Student: A tryptophan stands out at this site, right after a phenylalanine in a helix. The target is a histidine phosphatase family protein from Streptomyces, or possibly one domain of it: MTIRLTLLCAAAPTERDVRFGGDTPLDERALGQVRGVAGSLPAAACLTAPSQRCRQTAEALGREPVVEEPKLRDMDMGRWQGRTLDEVAAGDGAGLAQWMSDPEAAPHGGESVAQLCARIAAWMDGLPDDAGRVVAVVEQAVARAALLHALGAPRQSFWRIDVPPLSAVQLTGRSGRWNLRIAPVGSGESL

The starting design is a 63-residue minibinder: MSKPEELRAAARRVGKLAKAEGYGLDQAREIFLAYLMAYNLREGFNPNEELDELIRELEEAFR

Predicted complex (target, then binder):
Amino acid sequence: MTIRLTLLCAAAPTERDVRFGGDTPLDERALGQVRGVAGSLPAAACLTAPSQRCRQTAEALGREPVVEEPKLRDMDMGRWQGRTLDEVAAGDGAGLAQWMSDPEAAPHGGESVAQLCARIAAWMDGLPDDAGRVVAVVEQAVARAALLHALGAPRQSFWRIDVPPLSAVQLTGRSGRWNLRIAPVGSGESL
Amino acid sequence: MSKPEELRAAARRVGKLAKAEGYGLDQAREIFLAYLMAYNLREGFNPNEELDELIRELEEAFR
Repeated sequence: MTIRLTLLCAAAPTERDVRFGGDTPLDERALGQVRGVAGSLPAAACLTAPSQRCRQTAEALGREPVVEEPKLRDMDMGRWQGRTLDEVAAGDGAGLAQWMSDPEAAPHGGESVAQLCARIAAWMDGLPDDAGRVVAVVEQAVARAALLHALGAPRQSFWRIDVPPLSAVQLTGRSGRWNLRIAPVGSGESL
Repeated sequence: MSKPEELRAAARRVGKLAKAEGYGLDQAREIFLAYLMAYNLREGFNPNEELDELIRELEEAFR
């Protein structure tokens, strides 16, 4: 049995909350963009990370059931939660630099990049072999972590993966082995 | 404001901040590079094409 996992990065609101852990509701423009891509995704039940933008994205896809998956929650930013990037740079600039340069660092007291990667890898490898097609709406960091696990990439590569809103990481899995699928231009192929 | 404009403004703010906090210029650059990577994580915007200009903005503000 082959698992077909699509990780969809959630839509973003027009006015972004610049605070770590910010979770601004999607506006109508963003919801319209979700509806515009819904037909391009596999016909599958939908999982969602717990954030409001993830839940609203999943609901706007028109899928049922939509099931919340706490293990797909965003990276825990600890003491930086509720602060802007400017505030963190001002109050913990050395920590900010360490966080980027050392995947094991958690200067904020939350999750390091390595800890996020381990959590997402365990979730992926814990999927039953008969899970079939799975669509999961996630935050950007989770999509990066999943891709790293699928490829066995060094954790520093976390910072080299661009995941814009409503882009998808498409994976196939069997017995803990994962392959990344890159679709042909203009393909309508479902996972 | 476009994402490049936001980042040019951020370069100026971080440069002035780093000077006021007593960081050296190399430290200010490290902090700003981490700022850019955190911004990329939040926004999905890759600043590589703008990087030389952004570093010049940081350095000018640090002076």

How does it meet that tryptophan?

Tutor: The tryptophan is the target's W159, and the binder reaches it with M37 and L41, both on its second helix. That helix supplies most of the interface, lying against target helices and the loop from R16 to F20. Every structure and outcome here comes from prediction, and none has been measured.

Student: What happens with the binder replacements L41F/E43Q?

Tutor: L41 packs against the target's W99, A141, R144, F158 and W159, while E43 forms a salt bridge with its R16. The mutant is predicted to bind more tightly and becomes the best design so far. F41 keeps the aromatic neighbors and hydrogen-bonds through its backbone to the target's Q140; Q43 makes hydrogen bonds with the target loop at R16 and D17. A ring plausibly suits that aromatic pocket, but either replacement could be responsible.

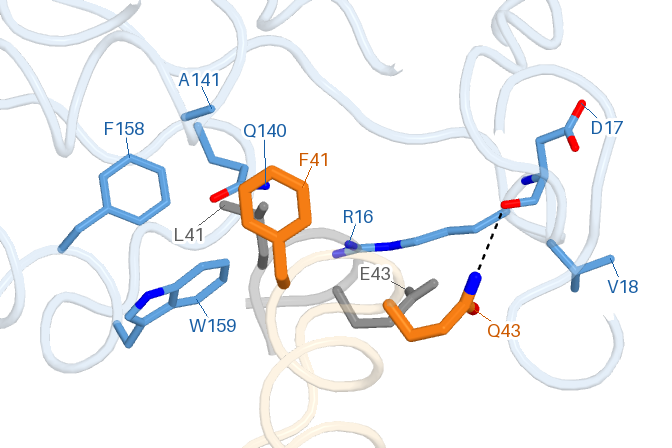
L41F/E43Q near the target's R16, D17, Q140, F158 and W159, with old side chains gray, new ones orange and target residues blue. Throughout, dashed lines are the polar contacts of just the one model drawn; the description keeps to bonds found in a majority of the models.

Student: And adding A18L/D26E to that?

Tutor: Neither A18 nor D26 has a steady contact with the target. Computed binding goes up, so this is now the best design so far. L18 only grazes the target's A89, and E26 makes no lasting contact. Nearby, binder E21 gains contact with the target's A90, and binder Y23 with its G93 and A94. The effect may be indirect, and neither replacement can be singled out.

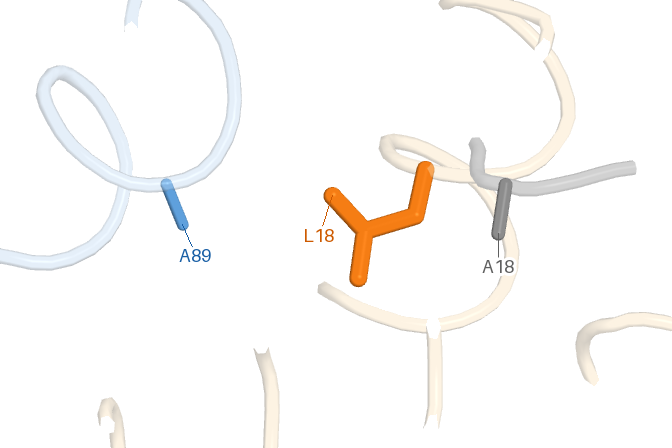
A18L beside the target's A89.

Student: What about E21F/A34L?

Tutor: E21 rests on the target's A90, and A34 on its L96 and M100. This mutant is far less likely to bind, by the model, and we keep the previous design. No reliable pose emerges, so there are no new contacts to read. Either larger side chain might disturb the fit.

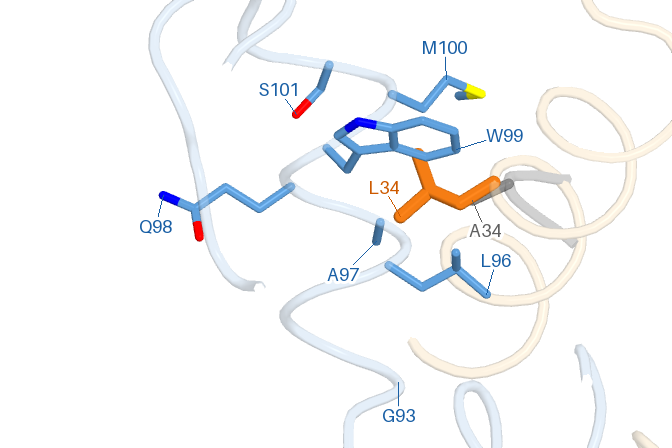
A34L laid onto the earlier design's pose, near the target's L96, A97 and M100.

Student: Suppose position 43 goes back, with Q43E?

Tutor: In the best design so far, Q43 lies against the target's V18. The reversal is computed to be unfavorable, so glutamine stays. E43 only brushes the target's R16, without its original salt bridge. A neutral amide may be easier to accommodate beside a loop that also carries the acidic D17.

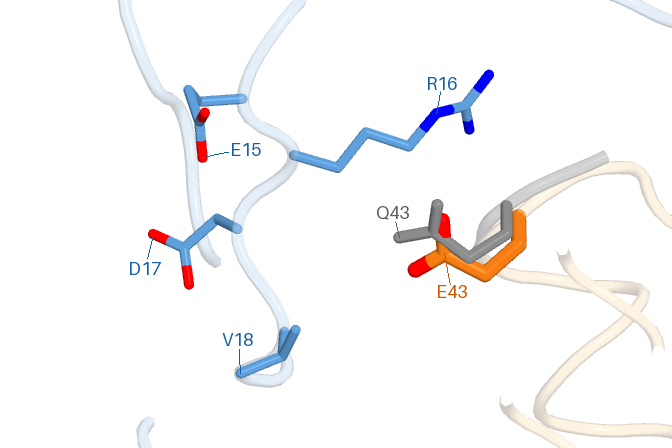
Q43E beside the target's R16, D17 and V18.

Student: How does A38E fare?

Tutor: A38 is tucked against the target's F20 and L85. Computed binding drops sharply, and the replacement is discarded. The model cannot place the binder with confidence. Most likely a longer, charged side chain has neither room nor a partner in this hydrophobic spot.

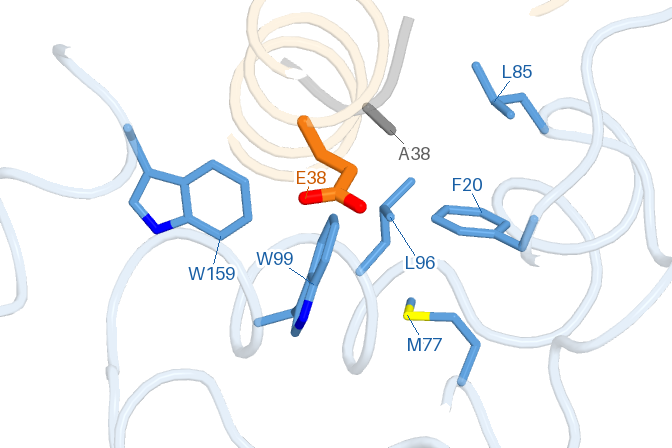
A38E laid onto the earlier design's pose, among the target's F20, L85, L96 and W99.

Student: What does E21D/I31F do?

Tutor: E21 touches the target's A90, and I31 covers its G93. The pair is expected to reduce affinity and is not kept. D21 has no steady contact, while F31 spreads over the target's A89 and G93. The pose shifts, and binder Y23 and A34 lose contacts. The shorter acid or the bulkier ring could be the cause.

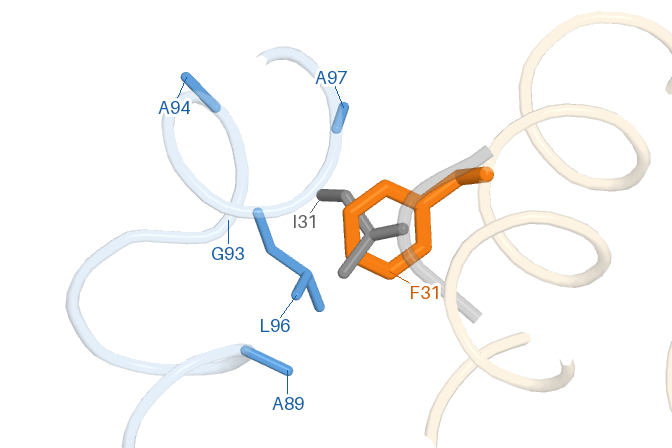
I31F near the target's A89 and G93.

Student: And Y23L/A38G?

Tutor: Y23, in a binder loop, sits on the target's G93 and hydrogen-bonds to the backbone of G93 and A94. A38 meets the target's F20 and L85. The mutant is predicted to bind much more weakly, so it is set aside. Its pose is uncertain. Leucine lacks the tyrosine hydroxyl, while glycine removes a packing methyl and tends to loosen helices; either loss might matter.

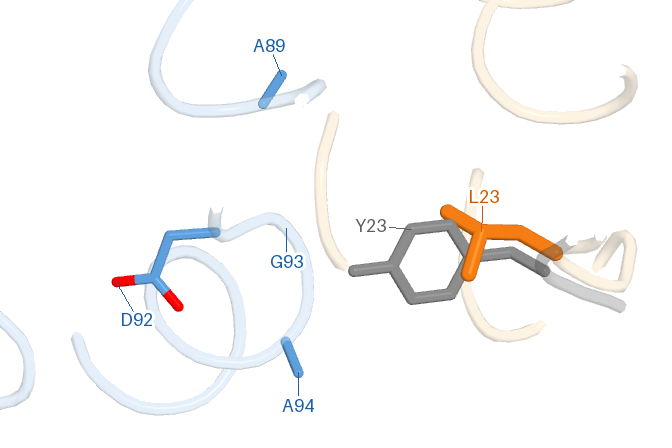
Y23L laid onto the earlier design's pose, near the target's G93 and A94.

Student: What comes of R13L/R42A?

Tutor: R13 forms a salt bridge with the target's D86. R42 packs along the target's V18 and R19, hydrogen-bonds to that loop's backbone and pairs with D74, though it also approaches the positive R53. Replacing both is computed to be strongly unfavorable, and both arginines stay. No trustworthy pose results. Charge and bulk disappear at both positions, so the cause is unresolved.

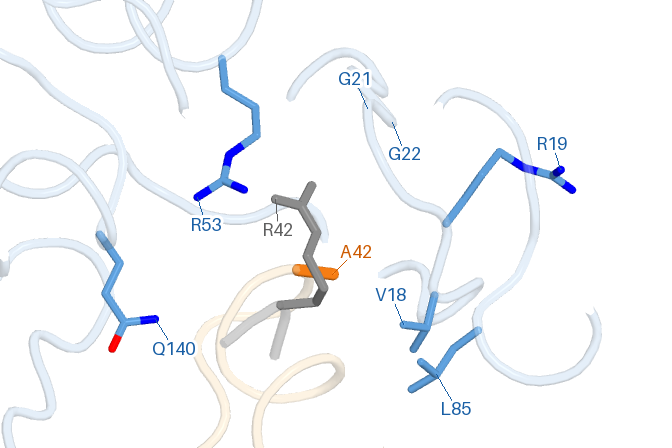
R42A near the target's V18, R19 and R53.

Student: What about R13N alone?

Tutor: R13 is the partner of the target's D86. Computed binding goes down, and we retain arginine. N13 makes no steady contact, and binder E21 and Y23 lose contacts too. Asparagine is probably too short, besides being uncharged, to stand in for that salt bridge.

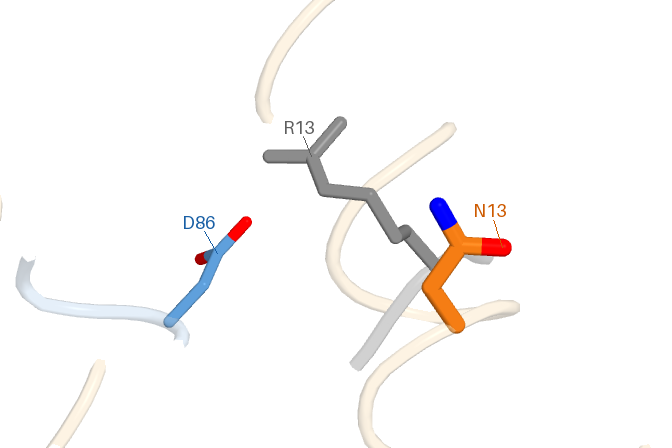
R13N with the target's D86.

Student: How about L33I/N46L?

Tutor: L33 leans on the target's M100, and N46 packs against and hydrogen-bonds to its D162. The model makes this mutant much less likely to bind, and it is dropped. Neither new residue holds a contact, and the pose moves. Leucine cannot donate a side-chain hydrogen bond to aspartate, but isoleucine's different branching may contribute as well.

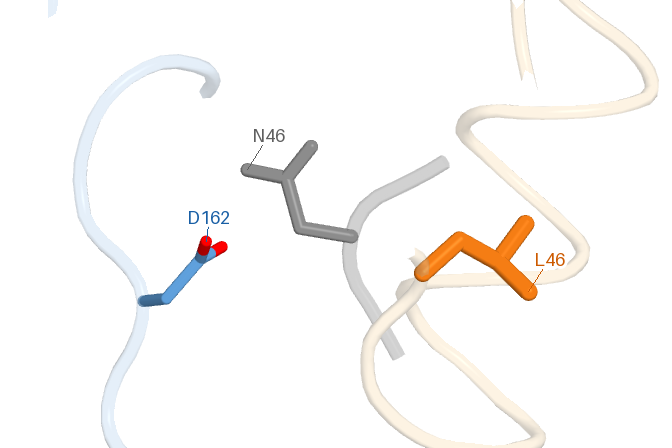
N46L with the target's D162.

Student: And Y39V?

Tutor: Y39 spans the target's V18 and L85. The replacement is expected to reduce affinity greatly, so tyrosine remains. V39 scarcely reaches L85, and binder F41 loses its packing against the target's Q140. This position seems to need enough size to bridge the target's loop and helix.

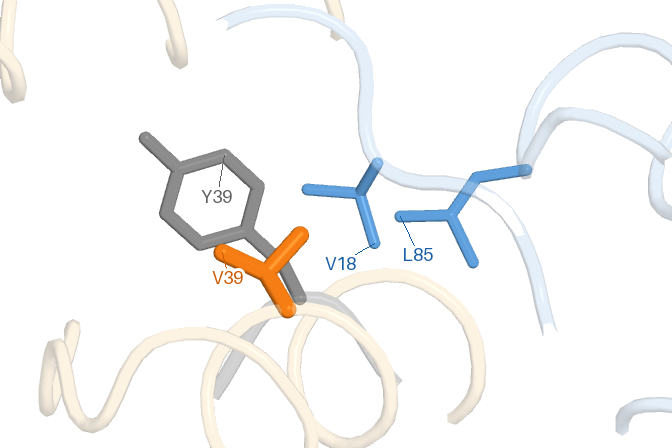
Y39V with the target's V18 and L85.

Student: What happens with N40Y/Q43L?

Tutor: N40 hydrogen-bonds to the target's D162, and Q43 contacts its V18. Computed binding falls steeply, leaving the best design so far unchanged. No dependable pose is found. Tyrosine may crowd the space by D162, or leucine may suit the polar loop poorly; the pair cannot tell us which.

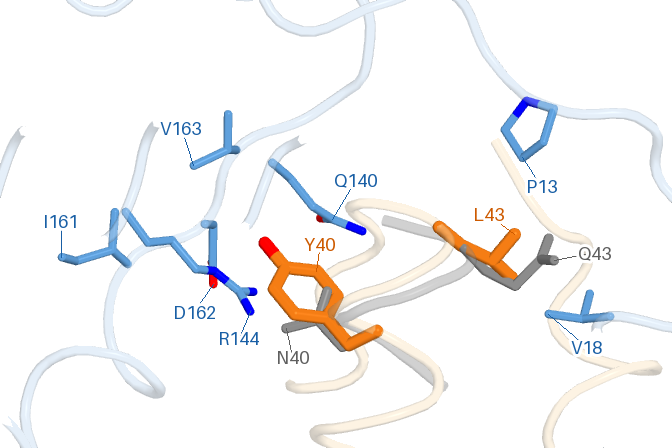
N40Y/Q43L near the target's V18, R144 and D162.

Student: What does M1L do?

Tutor: M1, at the binder's tip, has no stable contact with the target. Predicted binding is essentially unchanged, and the replacement is not adopted. L1 makes no stable contact either, as might be expected outside the interface.

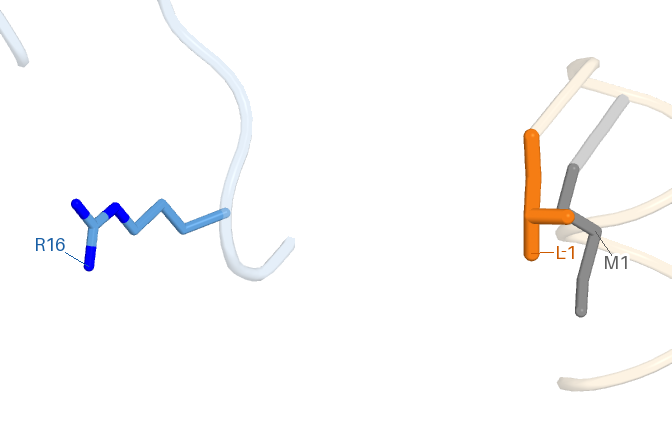
M1L with the target's R16.

Student: And R42G?

Tutor: R42 runs along the target's V18 and R19, with its charge near D74 and R53. This mutant is predicted to bind far more weakly and is not carried forward. The model offers no convincing pose. Glycine removes the packing and polar side-chain contacts together, and may also destabilize the helix.

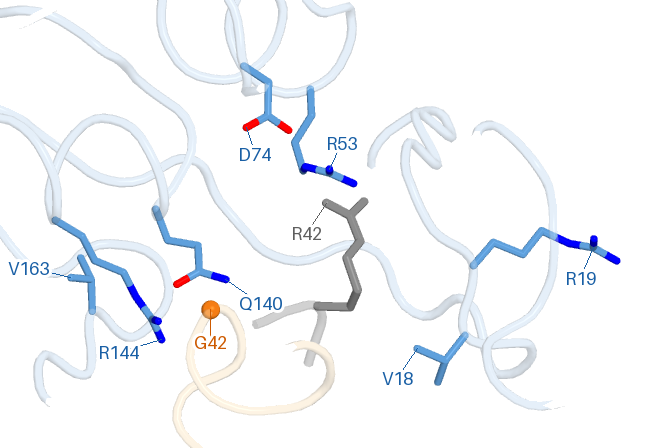
R42G laid onto the earlier design's pose, near the target's V18, R19, R53 and D74.

Student: What about R13H?

Tutor: R13 again starts out paired with the target's D86. Histidine is computed to be unfavorable, so arginine stays. H13 makes only glancing contact with D86. Being shorter and mostly neutral, it seems to lack the reach and charge that asparagine also lacks.

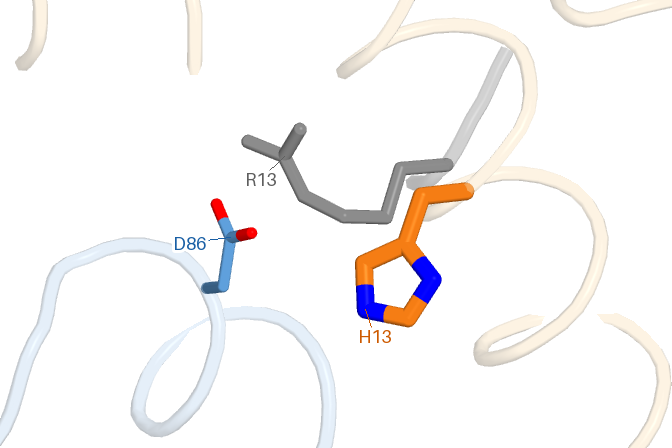
R13H with the target's D86.

Student: How does R42L fare?

Tutor: R42 has its packing on the target's V18 and R19, its hydrogen bonds to the loop and its salt bridge to D74, with R53 close by. The replacement is expected to enhance affinity, giving a new best design so far. L42 nestles among the target's V18, R19, F20 and L85, and its backbone hydrogen-bonds to R16. The salt bridge is gone, but so is the like charge near R53. Taken with the glycine and alanine mutants, this suggests the position needs hydrophobic bulk more than charge.

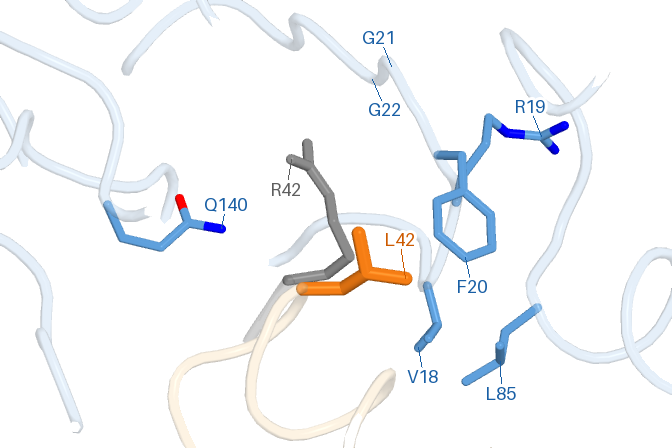
R42L among the target's V18, R19, F20 and L85.

Student: And A34L on that design?

Tutor: A34 now touches the target's L96, A97 and M100. Computed binding stays about level, so alanine is kept. L34 still meets L96 and A97 but no longer M100, and neighboring contacts rearrange. This hints that E21F was the trouble in the earlier pair, although that mutant still had R42.

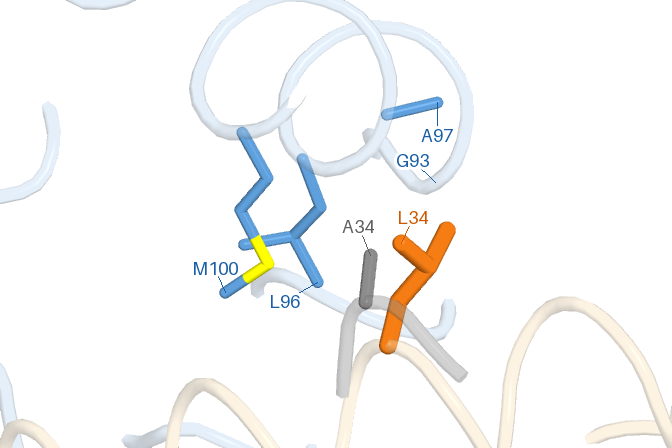
A34L near the target's L96, A97 and M100.

Student: Which design is best overall?

Tutor: The one carrying A18L/D26E/L41F/R42L/E43Q. It is predicted to bind far more tightly than the start, with a confidently modelled interface. Its sequence is: MSKPEELRAAARRVGKLLKAEGYGLEQAREIFLAYLMAYNFLQGFNPNEELDELIRELEEAFR

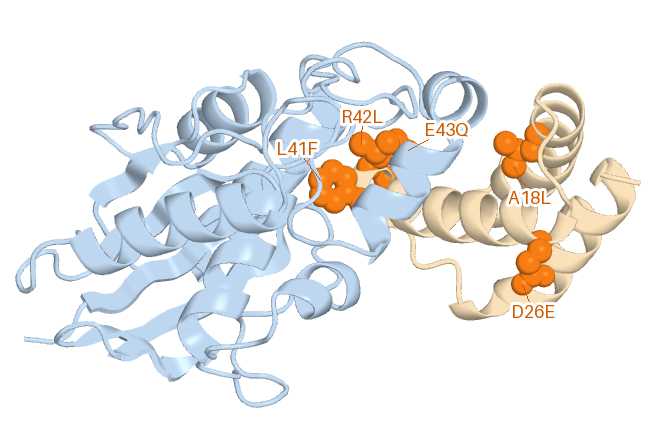
The final complex, with the target pale blue, the binder pale orange and the side chains that differ from the start as orange spheres.

Student: So what does this target want from a binder?

Tutor: The predictions favor a helix with a well-fitted hydrophobic face. Binder F41 and M37 meet the target's W159, with F41 also reaching W99 and F158, though phenylalanine's own contribution is not isolated. Position 42 favors leucine against the target's V18 to F20 and L85. Position 39 favors a large side chain such as tyrosine, and position 38 a small nonpolar one. Position 34 accepts alanine or leucine.

Around that face, the model prefers arginine at 13 for the target's D86 and glutamine over glutamate at 43. Binder Y35 hydrogen-bonds to the target's D86, and N40 and N46 to its D162. These look worth keeping, though Y35 is never varied and the asparagines change only alongside other replacements. The predictions argue against an acid at 38, glycine at 42, valine at 39, and shorter, uncharged side chains at 13.